User: The target is a DUF1524 domain-containing protein from Actinomycetota: MAAHTGYSRAKFSSGWGSIAQGDRTCDLRNYILTRDLTKITRKAYDWCLVATGDLKDPYTGKLIHFVRGVKTSNAVQIDHVVALSNAWGTGAQRISETSRYQLANDPLNLLAVDGPTNSSKSDKDASLFLPRVGYQCKYVARQLAVKKRYKLWVTSPEKSAMLRVLNTCPKQNLP

The starting binder is this nanobody: EVQLVESGGGLVQAGGSLRLSCVASGIDISIYSMAWYRQPPGNERDWVATIFGGVIILADSVKGRFTVSRDNAKNTLYLQMNSLEPEDTATYYCWDEQNKIWGQGTLVTVSS

Here is the predicted structure of the unmutated complex.
Amino acid sequence: MAAHTGYSRAKFSSGWGSIAQGDRTCDLRNYILTRDLTKITRKAYDWCLVATGDLKDPYTGKLIHFVRGVKTSNAVQIDHVVALSNAWGTGAQRISETSRYQLANDPLNLLAVDGPTNSSKSDKDASLFLPRVGYQCKYVARQLAVKKRYKLWVTSPEKSAMLRVLNTCPKQNLP
Amino acid sequence: EVQLVESGGGLVQAGGSLRLSCVASGIDISIYSMAWYRQPPGNERDWVATIFGGVIILADSVKGRFTVSRDNAKNTLYLQMNSLEPEDTATYYCWDEQNKIWGQGTLVTVSS
């Protein structure tokens, strides 16, 4: 594991990028909400903004009713499945700044999840945080796909935890 | 051999617009991560924008004023610059992240 000196979120970007969504360009947060929620409604004044929707939270299995608002939006957060701080310590400090911007804005590394669970996950790797059992195989596979794409490594404890999970799902493919 | 050729630079008054082009050969820009950088006179190159897989990321200093697009049939990357300010004066470069290749640059001068 490389040192964390020099890490800051600014090394990865200062906000969400954008992406085409139909005939419009929307911010990535709302794109991921559109991708991951069901029964979506949108704001009349701005089609990109998801107003409501239902999340079957992959990390806890809970059904969360997302409602956009100052006090309600944080119930669903967009997680960097490989946390940016973990990426920095496992190789992102050795790749280009452009690749770091991509890592932070890559839909492969982005997932709509339960806000409190996202806060608890923080920057932990698979040795320190795993979601509910029924999602662990997909979670580990997604983390490995991200780390492969951006030439990141896994630490020994992380590898051991990932192997324990993957031994329960020998047919799991990388996304 | 990968080559990137920028064009479209010039002199423009503050508040004006320019569209820069980066024609690529030897790569398929629809697959690759591409970026725009700029180098103000006497300064280092600064990142301006990145496009990859349909995702566009802009530097804070240009958000709302610049947009990035590409024409896959012409293998060309565009930087649309609106509401130009004197601080946007720089040589603008196209960058191929995969092959680590710079274009030759195109000069943009914004007068007040």

Reply: Every structure and change in binding here is a prediction, not a measurement.

User: Explain what S33→T/I57→N does to binding, with residues numbered sequentially along each chain. Binder S33 in CDR1 hydrogen-bonds to target Q102, and I57 in CDR2 rests against target Y101 and N105.

Reply: It is predicted to impair binding severely, so the starting design remains the incumbent. T33 keeps its bond and adds packing against target Q102. N57 hydrogen-bonds to target N105 but gives up the isoleucine's packing, and binder F52 loses target D106. The lost nonpolar contact may be the cost, though neither mutation is isolated.

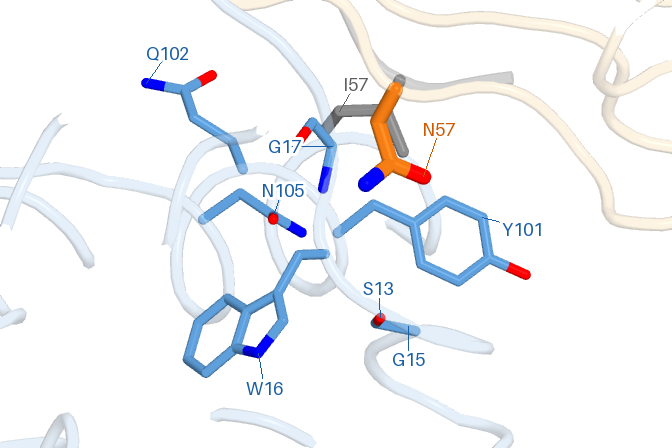
I57→N near target Y101, Q102 and N105, with the old side chain gray, the new one orange and target residues blue. Here and below, any dashes link polar atoms that lie close in one sampled model; a bond that most other predictions lack is treated as absent in the text.

User: What consequence does E97→N have for binding? The binder's E97, in CDR3, hydrogen-bonds to target S96 and S99 and lies against T98.

Reply: Predicted binding becomes stronger, making this the incumbent. N97 keeps those contacts, and binder W95 now also meets target T98. The shorter, neutral amide may let the loop settle more snugly.

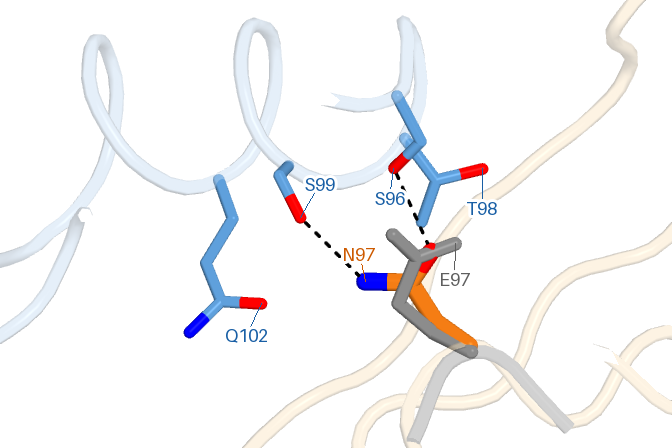
Binder E97→N beside target S96, T98 and S99.

User: I need a binder at least as good as the incumbent. Does S33→N/T50→Q/F52→H clear that bar? S33 bonds to target Q102; in CDR2, T50 contacts target T98, and F52 covers target Q102, N105 and D106.

Reply: No, it is predicted to fall far short. The mutant cannot be placed reliably on the target, so there are no contacts to explain the loss.

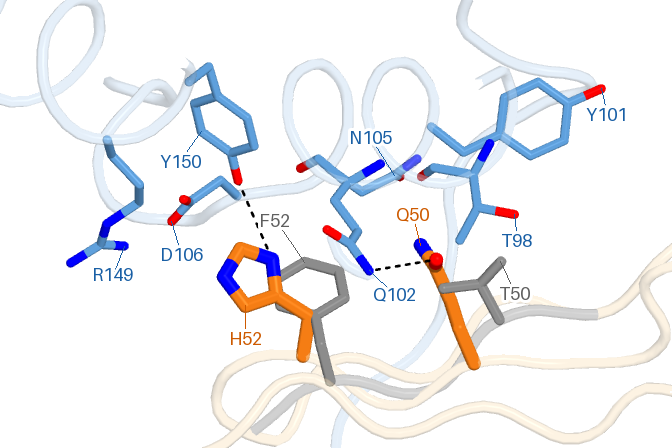
F52→H and T50→Q near target T98, Q102, N105 and D106.

User: Is V55→L/L58→F, in CDR2, deleterious to binding? V55 nestles among target I19, L28 and P107, while L58 only grazes target S14.

Reply: Yes, the prediction is strongly deleterious, with no dependable bound structure. Leucine might overfill the valine's niche, but F58 could also be responsible.

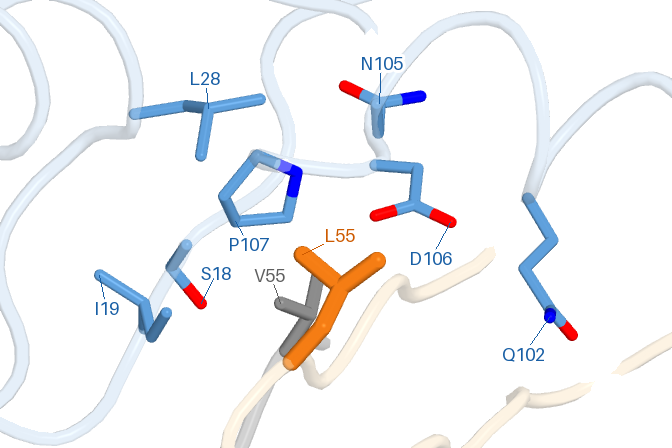
V55→L among target I19, L28 and P107.

User: Does the G54→V/I57→V mutant hold the target more tightly? G54 in CDR2 shares a backbone hydrogen bond with target A20, and I57 contacts target Y101 and N105.

Reply: Seemingly not; its modelled grip loosens greatly. V54 keeps the bond and reaches target I19, while V57 touches target G17 and N105 but leaves Y101. Losing that aromatic neighbor, as N57 also does, is a plausible cause.

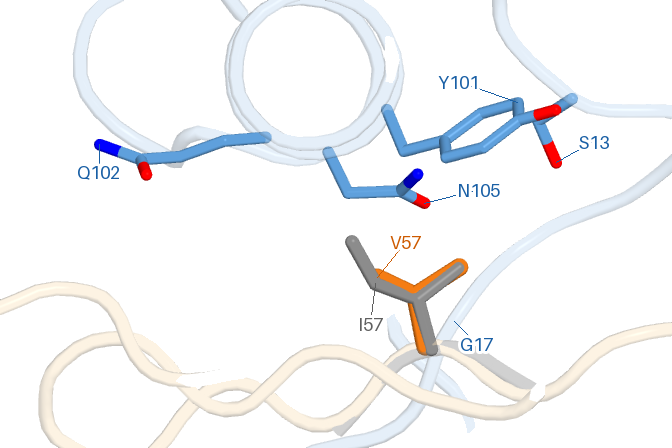
I57→V with target G17, Y101 and N105.

User: Explain what F52→W/N97→T does to binding. F52 lies over target Q102, N105 and D106; N97 bonds to target S96 and S99 and touches T98.

Reply: It sharply impairs predicted binding. No trustworthy arrangement of the complex emerges, leaving it unclear whether the larger ring, the threonine or both are at fault.

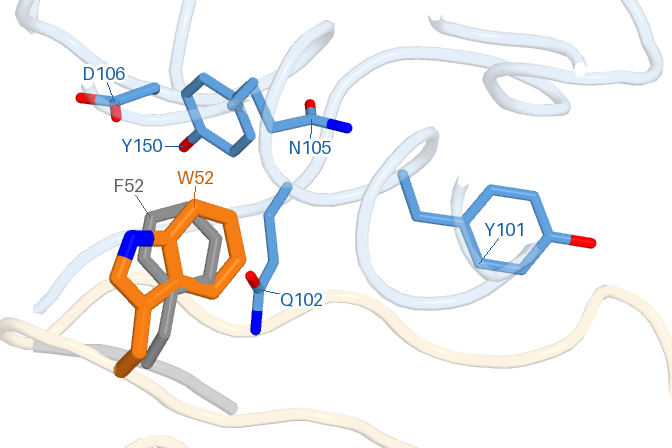
F52→W near target Q102, N105, D106 and Y150.

User: What consequence does F52→P/V55→A/L58→D have? F52 contacts target Q102, N105 and D106, V55 contacts target I19, L28 and P107, and L58 brushes target S14.

Reply: Computed binding becomes much weaker, and the mutant's position is uncertain. Stripping nonpolar surface from CDR2 while constraining its backbone with proline could undermine the whole loop.

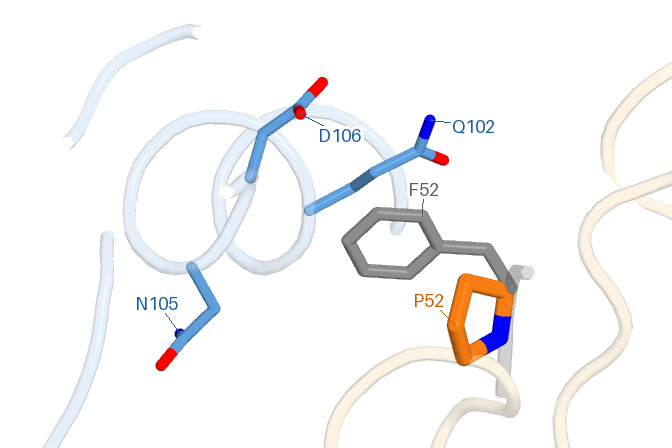
F52→P, overlaid on the earlier design's pose, with target Q102, N105 and D106.

User: Does F52→W/I57→L at least match the incumbent? Both old residues touch target N105, with F52 also on target Q102 and D106, and I57 on target Y101.

Reply: No, its predicted binding falls short. W52 and L57 keep the same partners, but binder Y37 stops packing against target E97. The altered shapes may shift how the nanobody sits.

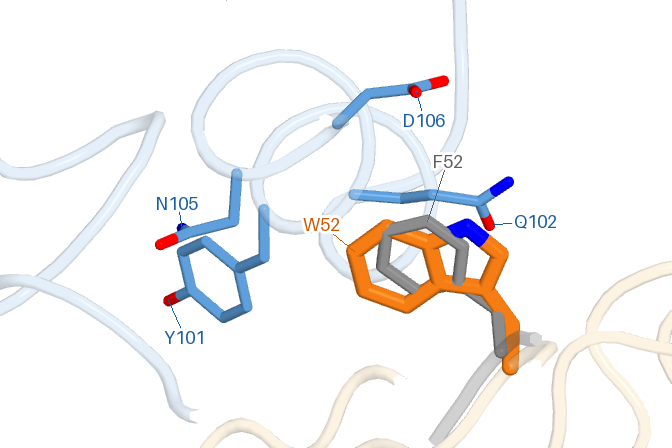
F52→W with target Y101, Q102, N105 and D106.

User: Is G54→L/V55→T/A59→G deleterious? G54 bonds to the backbone of target A20, V55 sits among target I19, L28 and P107, and A59 in CDR2 skims target S14.

Reply: Yes, it is predicted to be. L54 keeps the bond and adds target I19, but T55 makes only glancing contacts and G59 no lasting ones. Threonine resembles valine in shape, yet its hydroxyl probably suits this hydrophobic patch poorly.

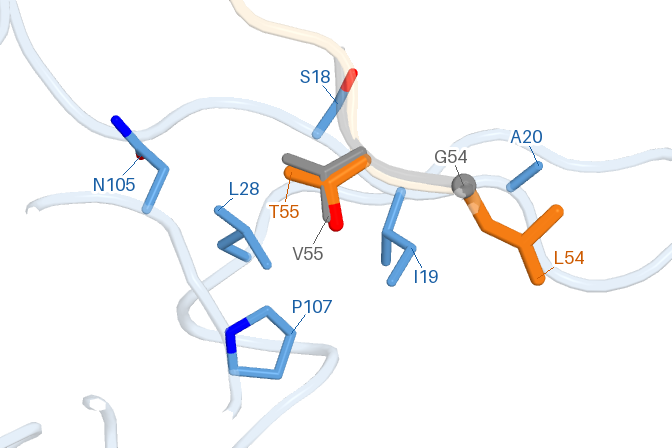
V55→T and G54→L near target I19, A20, L28 and P107.

User: Does I31→L/S33→T/G54→L hold on more tightly? I31 in CDR1 has no stable target contact, S33 bonds to target Q102, and G54 to the backbone of target A20.

Reply: Seemingly yes; predicted binding improves, and this becomes the incumbent. Both bonds persist, T33 adds packing against target Q102, and L54 against target I19 and A20, although binder T50 eases off target T98. Extra contact around existing hydrogen bonds may explain the gain, but no single mutation can be credited.

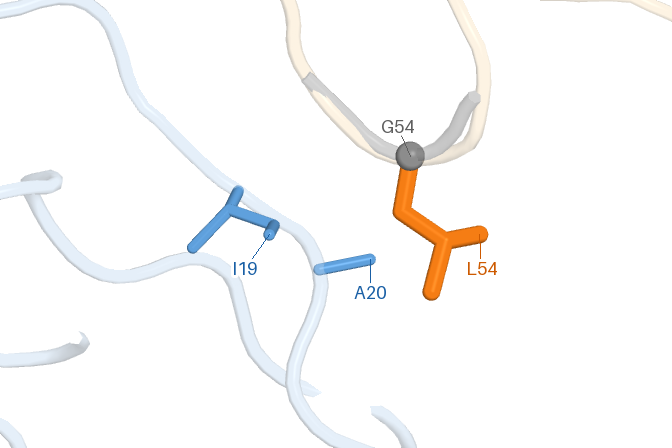
G54→L beside target I19 and A20.

User: Explain what L54→F does to binding. L54 leans on target I19 and A20 and bonds to the latter's backbone.

Reply: It impairs computed binding. F54 retains all these interactions, so the contacts do not explain why. Perhaps a rigid ring fits less comfortably than leucine.

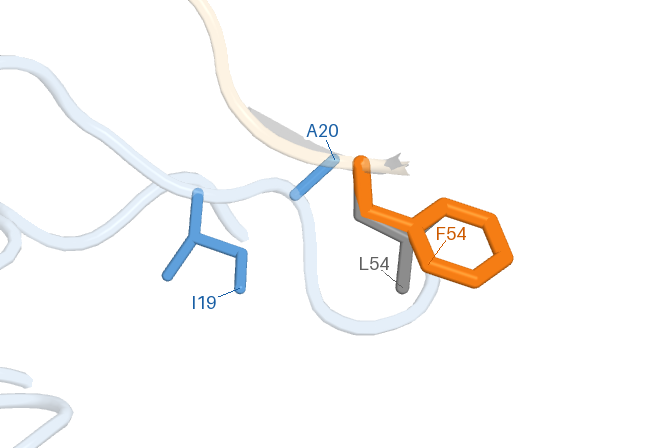
L54→F beside target I19 and A20.

User: What consequence does Y32→S/G53→D have? Neither Y32 in CDR1 nor G53 in CDR2 consistently touches the target.

Reply: Binding is predicted to strengthen, and the mutant takes over as incumbent. S32 and D53 make no lasting target contact either, so the interface offers no direct explanation. An effect on loop shape or overall charge is possible.

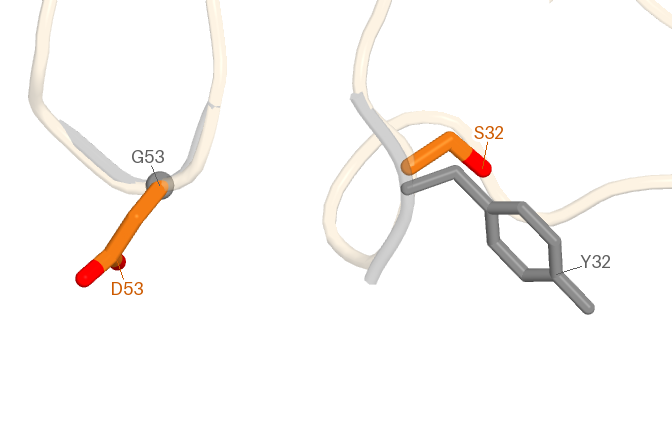
Y32→S and G53→D, with no target residue near enough to draw.

User: I need to match or beat that incumbent. Does T50→F/I56→V qualify? T50 lightly brushes target T98 and Y101, and I56 in CDR2 pairs its backbone with that of target S18.

Reply: No, it falls far short in the prediction. F50 packs against target T98, V56 keeps the pairing and adds a bond to target S18, and binder W95 gains a hydrogen bond to target T98. These gains do not explain the loss, though the bulk of F50 might strain the fit.

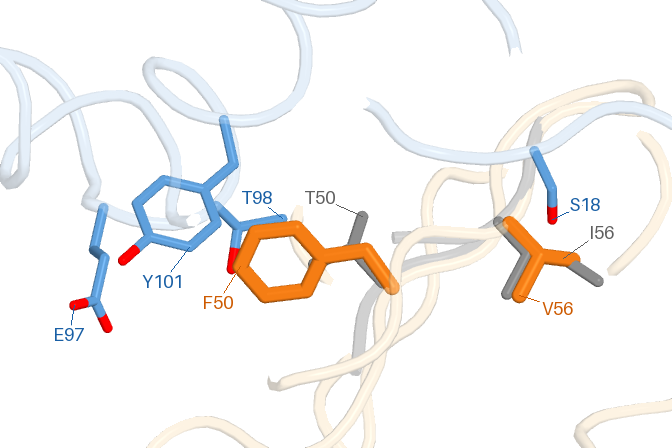
I56→V and T50→F with target S18, T98 and Y101.

User: Is I56→W deleterious? I56 engages target S18 through their backbone hydrogen bond.

Reply: No, it is predicted to be about neutral, and the incumbent stays. W56 keeps the bond and spreads over target S18, I19, A20 and T25. Evidently, touching more surface need not bring a net benefit.

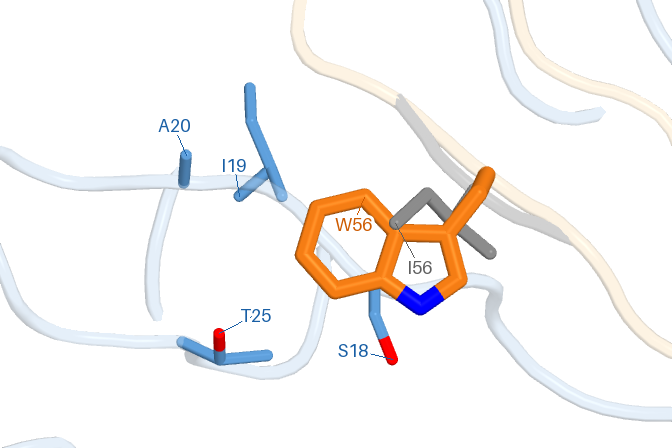
I56→W with target S18, I19, A20 and T25.

User: Does I56→G, at that same backbone link to target S18, hold on more tightly?

Reply: Seemingly not; its modelled grip loosens. The bond survives, but glycine's flexibility may make this stretch costlier to hold against the target's strand.

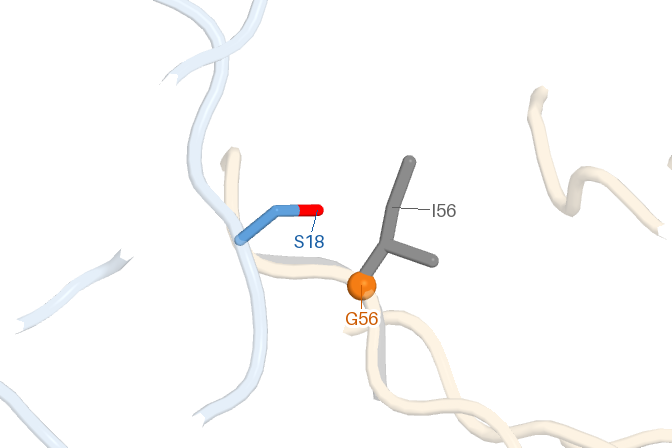
I56→G beside target S18.

User: Explain what L54→A/I56→F/N97→D does to binding. L54 contacts target I19 and A20, I56 pairs with target S18, and N97 engages target S96, T98 and S99.

Reply: It leaves predicted binding roughly unchanged and is not carried forward. Both backbone bonds remain. A54 loses packing against target A20, F56 covers target S18, I19, A20 and T25, and D97 preserves the asparagine's contacts. The effects may be individually small or may cancel.

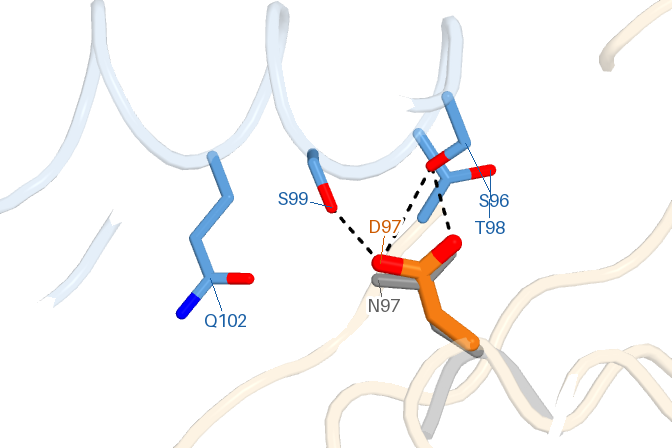
N97→D near target S96, T98 and S99.

User: What consequence does F52→Y/I57→L have? F52 rests on target Q102, N105 and D106, and I57 on target Y101 and N105.

Reply: Expected binding becomes weaker. Y52 hydrogen-bonds to the backbone of target Q102, N105 and D106 but packs only against Q102. L57 keeps its partners, while binder V55 loses target L28. The new bonds may not repay the lost packing, or leucine may fit poorly, since it also appears in the weaker F52→W/I57→L.

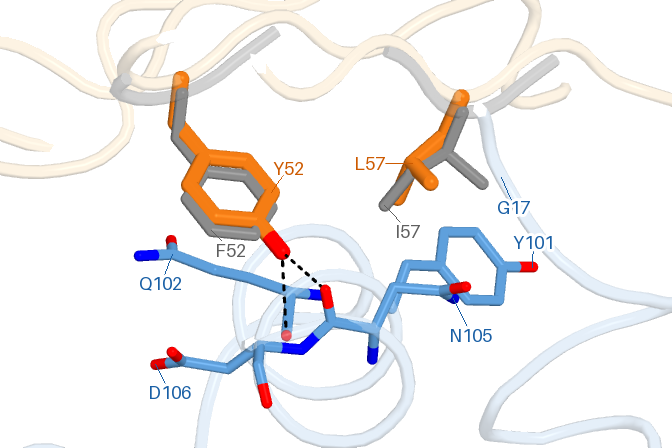
F52→Y and I57→L with target Y101, Q102, N105 and D106.

User: Does L54→F/V55→T/I56→L clear the incumbent's bar? L54 lies against target I19 and A20, V55 against target I19, L28 and P107, and I56 bonds to target S18.

Reply: No, it is predicted to fall short. The backbone bonds hold and binder T50 regains target T98, but F54 loses target I19 and T55 packs only against target L28. Poorer coverage of the hydrophobic patch is a likely reason, and L54→F alone is unfavorable in the previous incumbent.

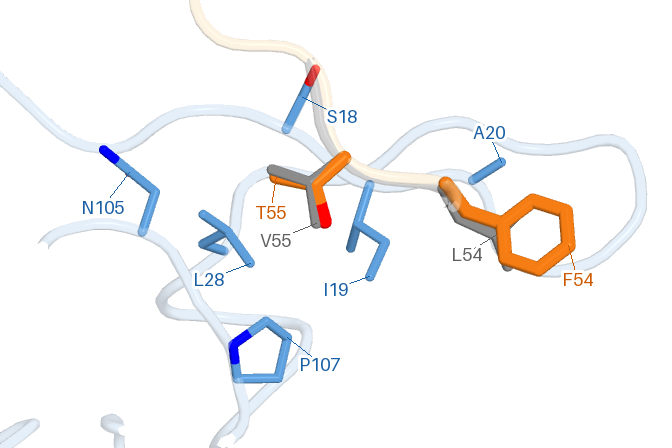
V55→T and L54→F near target I19, A20, L28 and P107.

User: Which design is best overall?

Reply: The incumbent carrying I31→L/Y32→S/S33→T/G53→D/G54→L/E97→N is predicted to bind far better than the start, with a confidently modelled interface. Its sequence is: EVQLVESGGGLVQAGGSLRLSCVASGIDISLSTMAWYRQPPGNERDWVATIFDLVIILADSVKGRFTVSRDNAKNTLYLQMNSLEPEDTATYYCWDNQNKIWGQGTLVTVSS

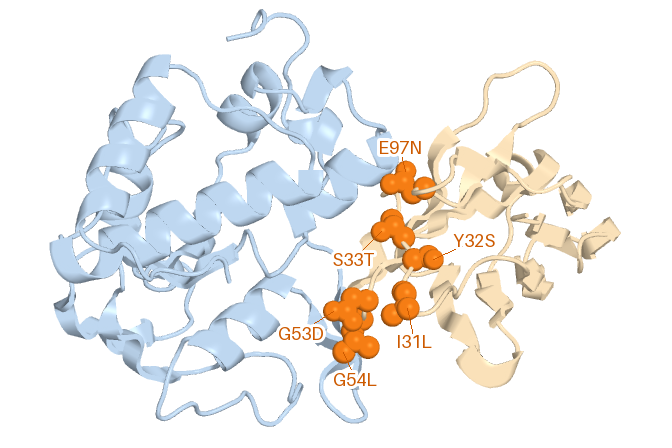
The whole final complex, with the target pale blue, the binder pale orange and side chains that differ from the start as orange spheres.

User: What does this target want from a binder?

Reply: The predictions favor a CDR2 that pairs its backbone with the target's strand, binder 54 with target A20 and binder 56 with target S18, surrounded by closely fitted nonpolar side chains. Binder L54 covers target I19 and A20, V55 fills the patch of target I19, L28 and P107, F52 lies on target Q102, N105 and D106, and I57 spans target Y101 and N105. Position 56 accepts aromatic rings without clear benefit.

Along the target's helix, they favor compact polar side chains: binder T33 at target Q102, and binder N97, rather than glutamate, at target S96 and S99. Unmutated binder residues complete the interface, with Y37 bonding to target E97 and T98, W47 against target Y101, W95 against target T98, and D60 bonding to target S14. Binder S32 and D53 are favored as a pair despite lacking steady contact.

The predictions argue against phenylalanine at binder position 54 and glycine at 56. Every mutant altering binder T50, F52, V55, I57 or L58 also fares worse, though always with several mutations at once, so individual blame is uncertain. Preserving the existing fit appears to matter more than adding bulk or hydrogen bonds.